Part of the surface of the ASCH domain-containing protein from Erysipelothrix poses a mixed problem in recognition. Aliphatic and aromatic side chains from helices, strands and loops lie among carboxylates and exposed peptide groups. A binder must cover the nonpolar patches while giving any polar group it buries a partner to replace water.

The target sequence is: MKQTIDAFWDNFLKETKLENVQLHDAWAFGDSASLADDLASLTVKGIKTATASAYIEYVLDHEALPQVSDHALDIILDGQGQPVAVIRVTKVYVVPFLDVTPEHAYKEGEADRSLDSWRKIHHQYWQRTFEARGLAIEIDQIDVVCEEFEVVWHPQET

The starting binder is a nanobody (VHH): QVQLVESGGGLVQAGGSLRLSCAASGLTGDFPTIAWFRRAPGKEREFVAAIDLNRGNTYYADSVKGRFTISRDHAKNTVSLQMNSLRPEDTAVYYCAAYVVTTLDSYIGLVSKLYWGQGTRVTVSA

Predicted complex (target, then binder):
């Protein structure tokens, strides 16, 4: 895994000739290999340009929120842990779940890309992940960290 | 400078009640959240409850939902944890924590920091 990520990063640098960038993190979407594959595919296709996470999880895990950076880039992994794209986070903001916009839902690229679908999918997702953590949270009451990103590079052939 | 001072710990019989307070000063961020965590003997620190000071949203661990209530007193700048129907397994050192998020000036970006109080002991006897 580390060897594959390093090689992927090296190919990215070689093909783009970018010099003032650094690898910040490598990660996969979702909570399953199948979901990670689906969302990574949407990202490579340019359909998915945003993601969302539950604010309270940053508090629980003692983690910093995502940051916009021109220089610190992320690698998206598929469900097998294979790197598929380099992305740059371009916007980060926090809103109540019920205030997430149709524009954000569209950028997430899931299902029919509507707000109704986004709400249903993410309600089910967080209900599942919060239950796994032993949290009694009403999903309609949570705050959501919304991230927008762009694909900086991905390999042509696969 | 963020400062957190807990109070209200003590010994109580099972079925009883206790109220913890966290006096918080120096909270200057855009999205401050106050949380209670606890550490029982021989266990890892675990989440109990949280309140977002901006919007007032509250969050509870399953193990305390319906028995514990987190609330804010704006006048005193304190966050309280009302603990009812206490059980021996609630015995722990309870910590107040503050998670503070600040929006960076002219950028769409965020900086976050976590601060801890020193803890207050709660003992629930059978």
């Amino acid at each position: 895994m580390k060897q594959t990520i390093d090689a992927f990063w090296d190919n990215f640098l070689k093909e783009t000739k970018l010099e003032n960038v650094q690898l910040h993190d490598a990660w996969a979407f979702g909570d399953s290999a199948s979901l990670a594959d689906d969302l990574a595919s949407l990202t490579v296709k340019g359909i998915k340009t945003a993601t969302a996470s539950a604010y309270i999880e940053y508090v629980l895990d003692h983690e910093a929120l995502p940051q916009v950076s021109d220089h610190a880039l992320d690698i998206i992994l598929d469900g097998q842990g294979q790197p598929v794209a380099v992305i740059r986070v371009t916007k980060v903001y926090v809103v109540p779940f019920l205030d997430v916009t149709p524009e954000h839902a569209y950028k997430e690229g899931e299902a029919d890309r509507s707000l109704d679908s986004w709400r249903k999918i993410h309600h089910q997702y967080w209900q599942r992940t919060f239950e796994a953590r032993g949290l009694a949270i009403e999903i309609d009451q949570i705050d959501v960290v919304c991230e927008e990103f762009e694909v900086v590079w991905h390999p042509q052939e696969t | 400078q963020v400062q957190l001072v807990e109070s209200g710990g003590g010994l109580v019989q099972a079925g009883g009640s206790l109220r913890l307070s966290c006096a918080a000063s120096g909270l200057t961020g855009d999205f401050p959240t106050i949380a209670w965590f606890r550490r029982a003997p021989g266990k890892e620190r675990e989440f109990v409850a949280a309140i977002d000071l901006n919007r007032g949203n509250t969050y509870y661990a399953d193990s305390v939902k319906g028995r514990f209530t987190i609330s804010r007193d704006h006048a005193k700048n304190t966050v309280s944890l009302q603990m009812n129907s206490l059980r021996p397994e609630d015995t722990a050192v309870y910590y107040c924590a503050a998670y503070v998020v600040t929006t960076l000036d002219s950028y769409i970006g965020l900086v976050s920091k976590l601060y801890w109080g020193q803890g207050t002991r709660v003992t629930v006897s059978a």

All structures and binding changes described here are computed, and none is measured. Residues are numbered sequentially along each chain, without an antibody numbering scheme. Each design is made from the incumbent, the best design so far, and compared with it.

## Design 1: positions 55 and 99

The binder receives glutamate in place of both Arg55 and Tyr99. Arg55, in CDR2, lies against target Pro96 and forms a salt bridge with Asp143. Tyr99, in CDR3, meets target Tyr55, Tyr58 and Val59 and hydrogen bonds to the backbone of Glu63. The predicted outcome is a large loss of affinity. No reliable pose emerges. Repulsion from Asp143 and loss of aromatic packing are both plausible causes, but their shares cannot be separated.

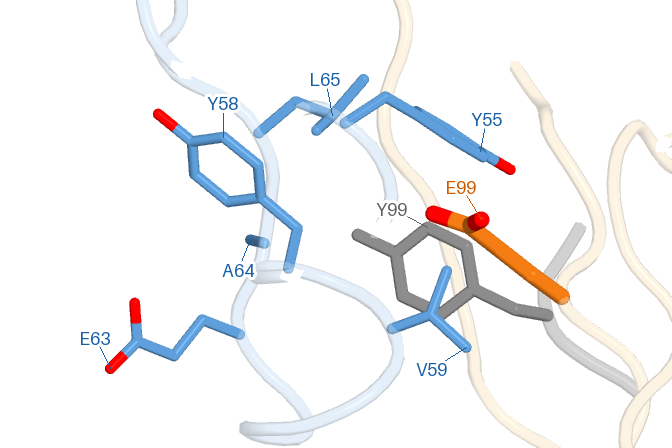
Glutamate (orange) in place of Tyr99 (gray) is overlaid on the earlier pose, with target residues including Tyr55, Tyr58 and Val59 in blue. Only one of the repeated predictions is pictured each time, with dashes for its possible hydrogen bonds; the text follows the consensus of the predictions, so the two can differ.

## Design 2: position 33

This design has lysine in place of Thr33, a CDR1 residue that hydrogen bonds to target Tyr55. The variant is predicted to be a far worse binder than the incumbent. Its placement on the target is uncertain, but a long, charged chain probably fits poorly where a compact threonine sits.

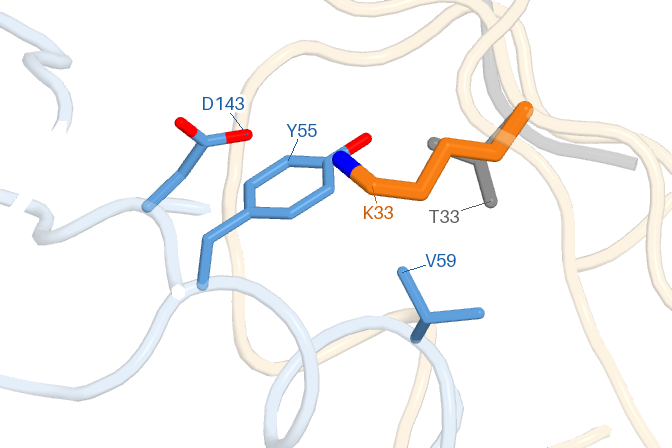
Lysine in place of Thr33 is overlaid on the earlier pose beside target Tyr55, Val59 and Asp143.

## Design 3: position 31

The mutation is isoleucine in place of Phe31, which touches target Val94 from CDR1 and hydrogen bonds through its backbone to target Tyr55. The resulting nanobody is expected to bind about as tightly as the incumbent, which is retained. Isoleucine keeps both interactions and adds packing against that tyrosine, suggesting that the position does not require a ring.

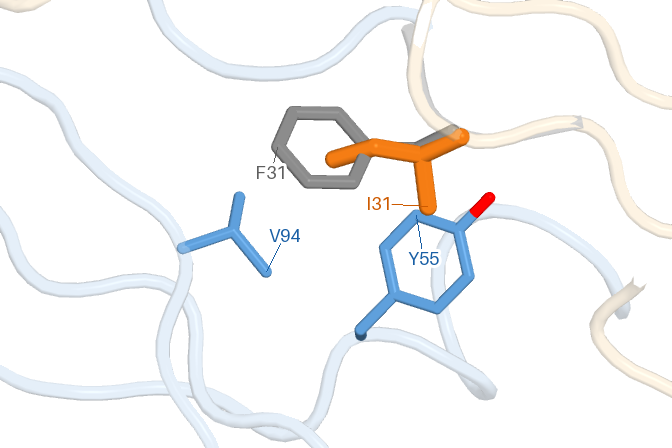
Isoleucine in place of Phe31 is shown with target Tyr55 and Val94.

## Design 4: positions 55 and 108

Threonine in place of Arg55, the partner of target Pro96 and Asp143, accompanies arginine in place of Ile108, a CDR3 residue resting on target Val92. As a result, predicted affinity decreases. Thr55 only grazes Asp143, and Arg108 only grazes target Val68. The lost salt bridge and the lost packing may each contribute.

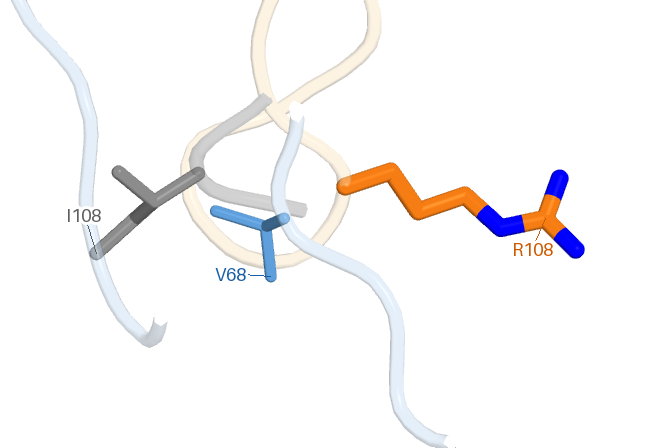
Arginine in place of Ile108 appears near target Val68, with the old binder overlaid on the new pose.

## Design 5: position 110

Here glycine stands in place of Leu110, which lies against target Leu65 and Val92 from CDR3 and makes a backbone hydrogen bond to Gln67. The mutation is predicted to be roughly neutral for binding and is not kept. Glycine makes only faint contact with Leu65 and Gln67, and the contacts do not explain why this costs so little.

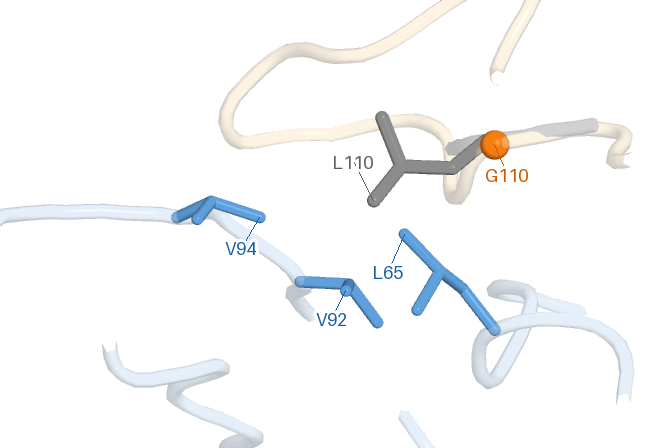
Glycine in place of Leu110 is shown with target Leu65, Val92 and Val94.

## Design 6: position 101

CDR3 takes methionine in place of Val101, a neighbour of target Leu65. The modelled interaction suffers greatly, and no trustworthy pose results. Since both side chains are nonpolar, the likely difficulty is shape: the space may suit only a short residue.

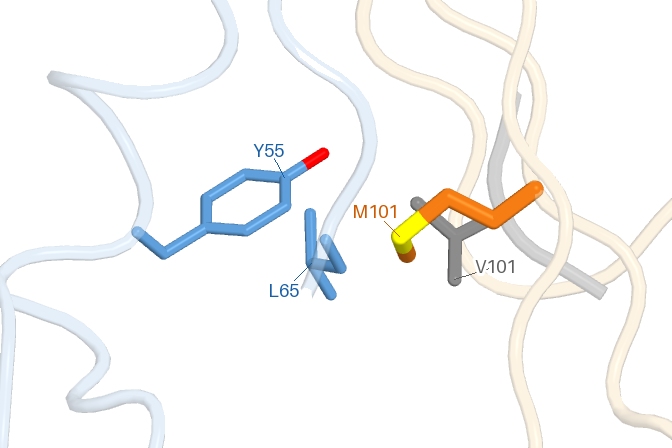
Methionine in place of Val101 is shown with target Tyr55 and Leu65.

## Design 7: position 59

The binder carries histidine in place of Tyr59, the CDR2 residue that covers target Ile56 and Ile137. The predicted outcome is a loss of affinity. The pose is uncertain, although a smaller, more polar ring is plausibly a poorer match for these isoleucines.

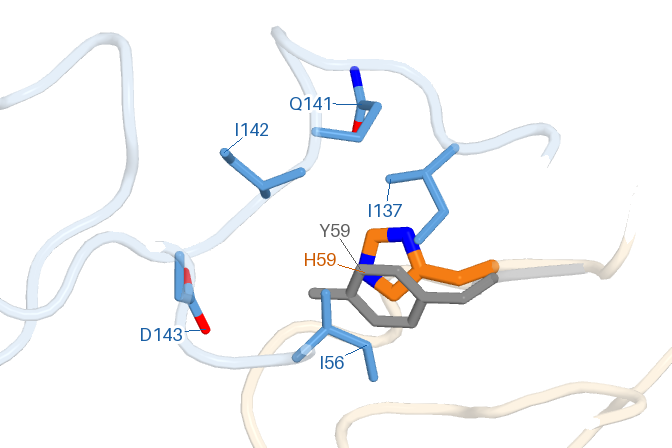
Histidine in place of Tyr59 appears among target residues including Ile56 and Ile137.

## Design 8: positions 50 and 59

Threonine in place of Ala50, a CDR2 residue that just reaches target Ile56, is paired with aspartate in place of Tyr59, over Ile56 and Ile137. The variant is computed to be a far worse binder than the incumbent. It cannot be placed with confidence. Stripping water from a carboxylate against hydrocarbon is probably costly, but crowding by threonine may also matter.

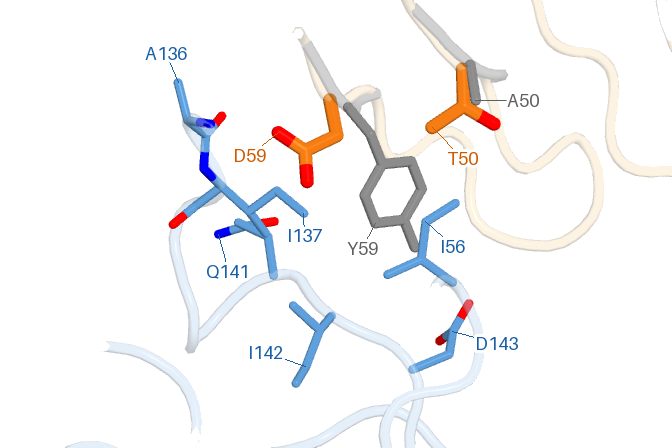
Aspartate in place of Tyr59 and threonine in place of Ala50 are overlaid on the earlier pose near target Ile56 and Ile137.

## Design 9: position 99

Tryptophan in place of Tyr99 changes the ring that meets target Tyr55, Tyr58, Val59 and the Glu63 backbone. The resulting nanobody is predicted to bind more loosely than the incumbent. No dependable pose is available, but aromatic character alone seems insufficient: indole is bulkier than phenol and lacks its hydroxyl.

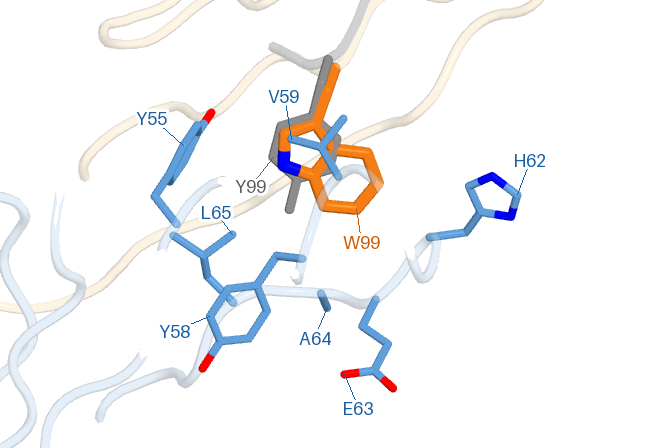
Tryptophan in place of Tyr99 appears among target residues including Tyr55, Tyr58, Val59 and Glu63.

## Design 10: position 59

The mutation is arginine in place of Tyr59, opposite target Ile56 and Ile137. As a result, computed affinity falls steeply, and the starting nanobody remains the incumbent. The binding geometry is unresolved. Together with the aspartate and histidine designs, this suggests that the patch disfavors strongly polar groups, especially charges of either sign.

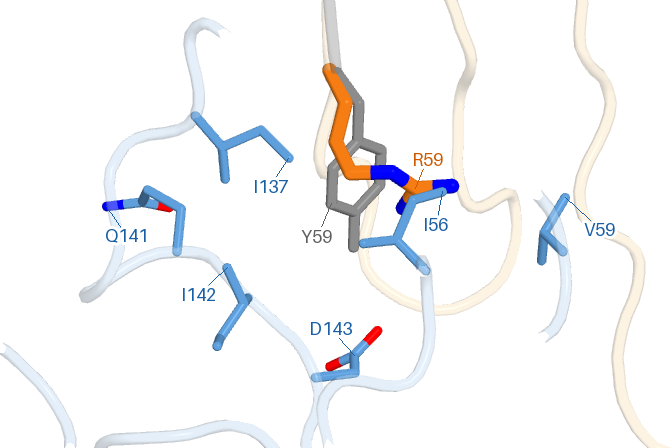
Arginine in place of Tyr59 is overlaid on the earlier pose near target Ile56, Ile137 and Asp143.

## Design 11: position 107

This design has glycine in place of Tyr107, a CDR3 residue with no persistent target contact. The mutation is predicted to be beneficial for binding, and the design becomes the incumbent. Glycine makes no persistent contact either, so the contacts offer no explanation. Its backbone freedom may help the loop settle against the target.

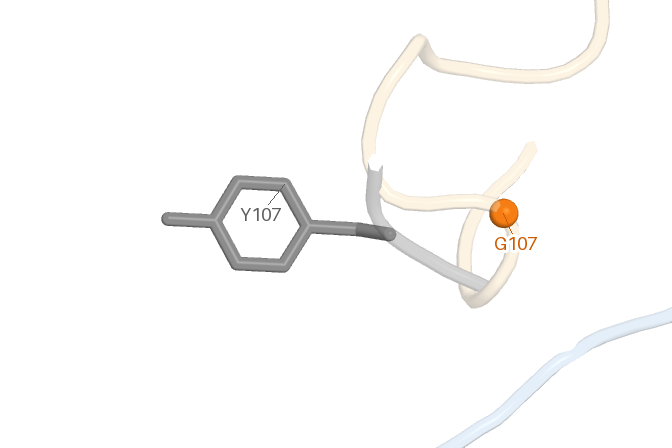
Glycine in place of Tyr107 is shown with the old binder overlaid on the new pose and no target residue near enough to draw.

## Design 12: position 114

CDR3 takes methionine in place of Leu114, which rests against target His62. The modelled interaction benefits, and the mutation joins Gly107 in the incumbent. Methionine only brushes target Val59 and His62, so added packing does not account for the gain. An unbranched chain may let neighbouring residues fit more easily.

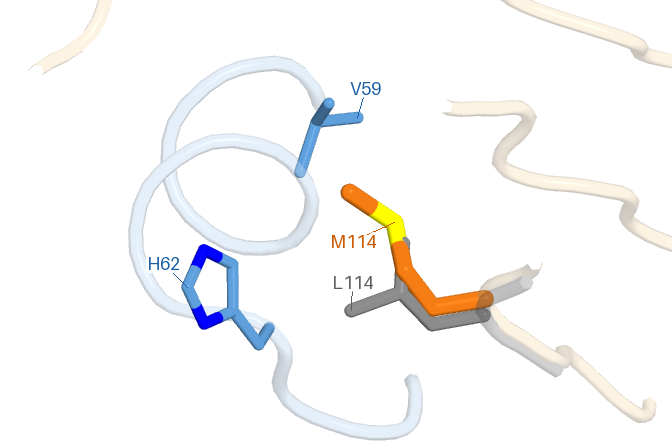
Methionine in place of Leu114 is shown with target Val59 and His62.

## Design 13: positions 50 and 110

Serine in place of Ala50, at the edge of target Ile56, comes with isoleucine in place of Leu110, which now meets target Leu65, Val92 and Tyr93. The predicted outcome is a large loss of affinity, with no reliable pose. Since glycine is tolerated at 110 in an earlier background, awkward branching seems likelier than lost packing. Alternatively, position 50 may reject a hydroxyl, which would also fit design 8. Neither mutation is tested alone.

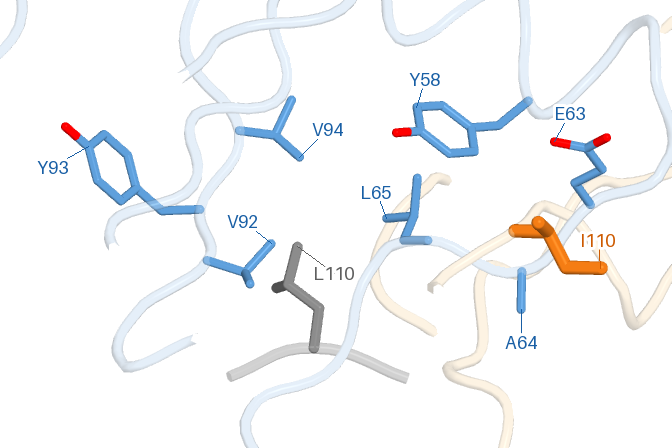
Isoleucine in place of Leu110 is overlaid on the earlier pose near target Leu65, Val92 and Tyr93.

## Design 14: position 31

The binder receives methionine in place of Phe31, which in this incumbent only skims target Tyr55 and Val94. The variant is predicted to be about as good a binder as the incumbent and is not adopted. Methionine lies against both residues and makes a backbone hydrogen bond to the tyrosine. As with isoleucine, extra contact here seems to count for little.

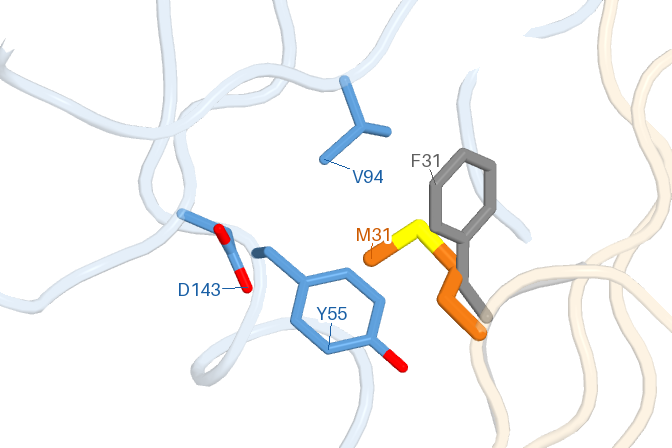
Methionine in place of Phe31 is shown with target Tyr55, Val94 and Asp143.

## Design 15: position 101

Under evaluation is lysine in place of Val101, now in contact with target Tyr55 and Leu65. The resulting nanobody is expected to bind far more loosely than the incumbent. Lysine retains those contacts and also reaches target Val94, but brings a charge into largely nonpolar surroundings. Given the result with uncharged methionine, excess length is probably a shared cause.

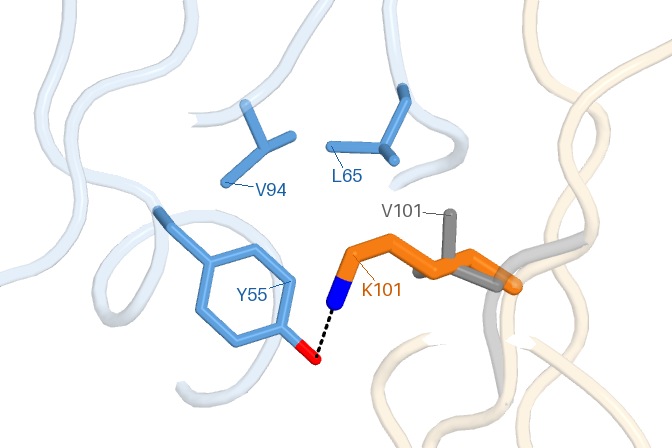
Lysine in place of Val101 is shown with target Tyr55, Leu65 and Val94.

## Design 16: positions 32 and 108

Isoleucine in place of Pro32 is combined with aspartate in place of Ile108. Pro32, in CDR1, has no lasting target contact, while Ile108 now touches target Lys91 and shares a backbone hydrogen bond with Val92. As a result of the pair, predicted affinity increases, and both mutations enter the incumbent.

Ile32 also lacks lasting contact, and Asp108 keeps the backbone bond while losing the packing. Aspartate may feel attraction to Lys91, although no salt bridge appears, or removing proline may relax CDR1. The gain cannot be assigned to either alone.

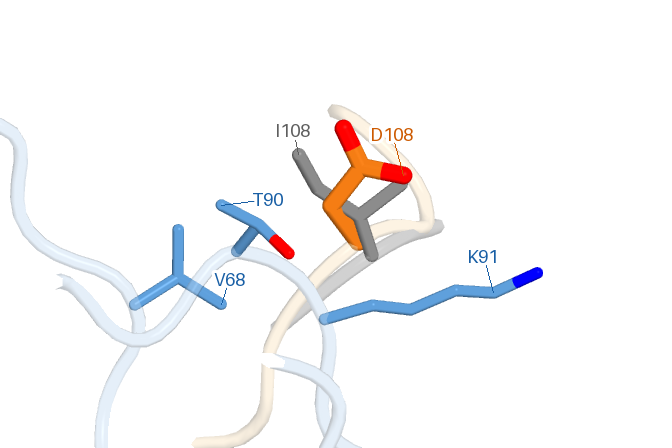
Aspartate in place of Ile108 is shown with target Val68, Thr90 and Lys91.

## Design 17: position 59

This design puts methionine in place of Tyr59, over target Ile56 and Ile137. The mutation is predicted to be about neutral for binding, so tyrosine stays. Methionine covers the same isoleucines. Set beside the histidine, aspartate and arginine designs, this suggests that nonpolar surface matters more here than the ring or its hydroxyl.

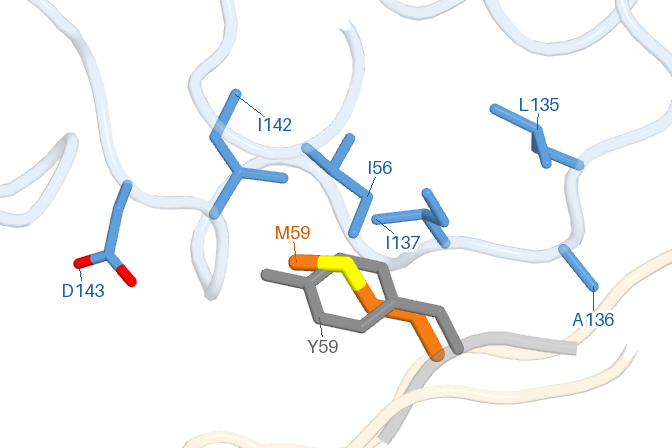
Methionine in place of Tyr59 appears among target residues including Ile56 and Ile137.

## Design 18: position 57

CDR2 takes glutamine in place of Asn57, which hydrogen bonds to the backbone of target Gln141. The modelled interaction is essentially unaffected, and asparagine is retained. The longer amide loses the hydrogen bond but lies against Gln141, perhaps a roughly even exchange.

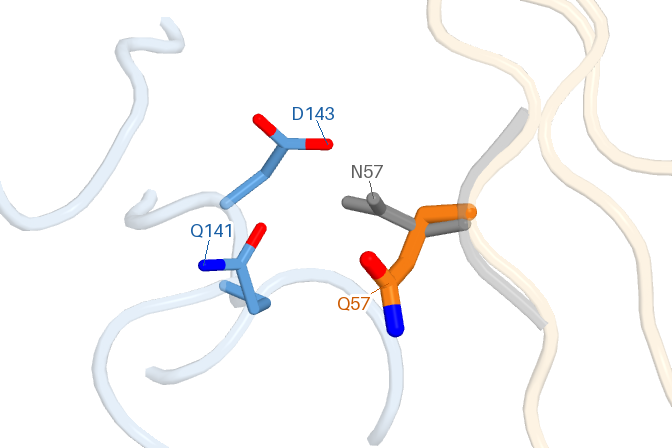
Glutamine in place of Asn57 is shown with target Gln141 and Asp143.

## What the site favors

The best overall is design 16, which is predicted to bind far better than the start. It carries isoleucine in place of Pro32, glycine in place of Tyr107, aspartate in place of Ile108 and methionine in place of Leu114.

Its sequence is: QVQLVESGGGLVQAGGSLRLSCAASGLTGDFITIAWFRRAPGKEREFVAAIDLNRGNTYYADSVKGRFTISRDHAKNTVSLQMNSLRPEDTAVYYCAAYVVTTLDSGDGLVSKMYWGQGTRVTVSA

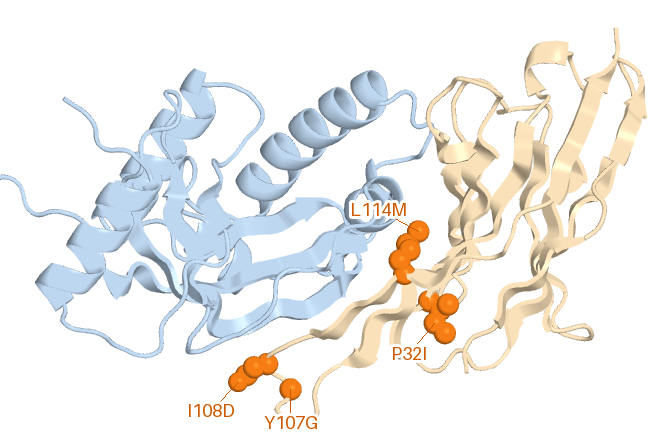
The final complex has the target in pale blue and the binder in pale orange, with side chains that differ from the start as orange spheres.

The predictions favor closely fitted, uncharged side chains against target Tyr55, Val59 and Leu65: on the binder, a compact hydrogen-bonding threonine at 33, tyrosine at 99 and a short nonpolar valine at 101. Over target Ile56 and Ile137, they favor tyrosine or methionine at binder position 59. Binder Arg55, paired with target Asp143, and the small Ala50 appear worth keeping, although neither is varied alone. Framework residues, including Phe37, Phe47 and Trp116, extend the interface over target Leu60, His62 and Leu135 but are untested.

Binder position 31 accepts other nonpolar residues, 57 accepts a longer amide and 110 accepts glycine. The predicted gains come from residues with slight, backbone-only or no target contact, which suggests that loop shape matters alongside direct packing. The predictions disfavor charged or strongly polar residues at 59, lysine at 33, long chains at 101 and a larger ring at 99.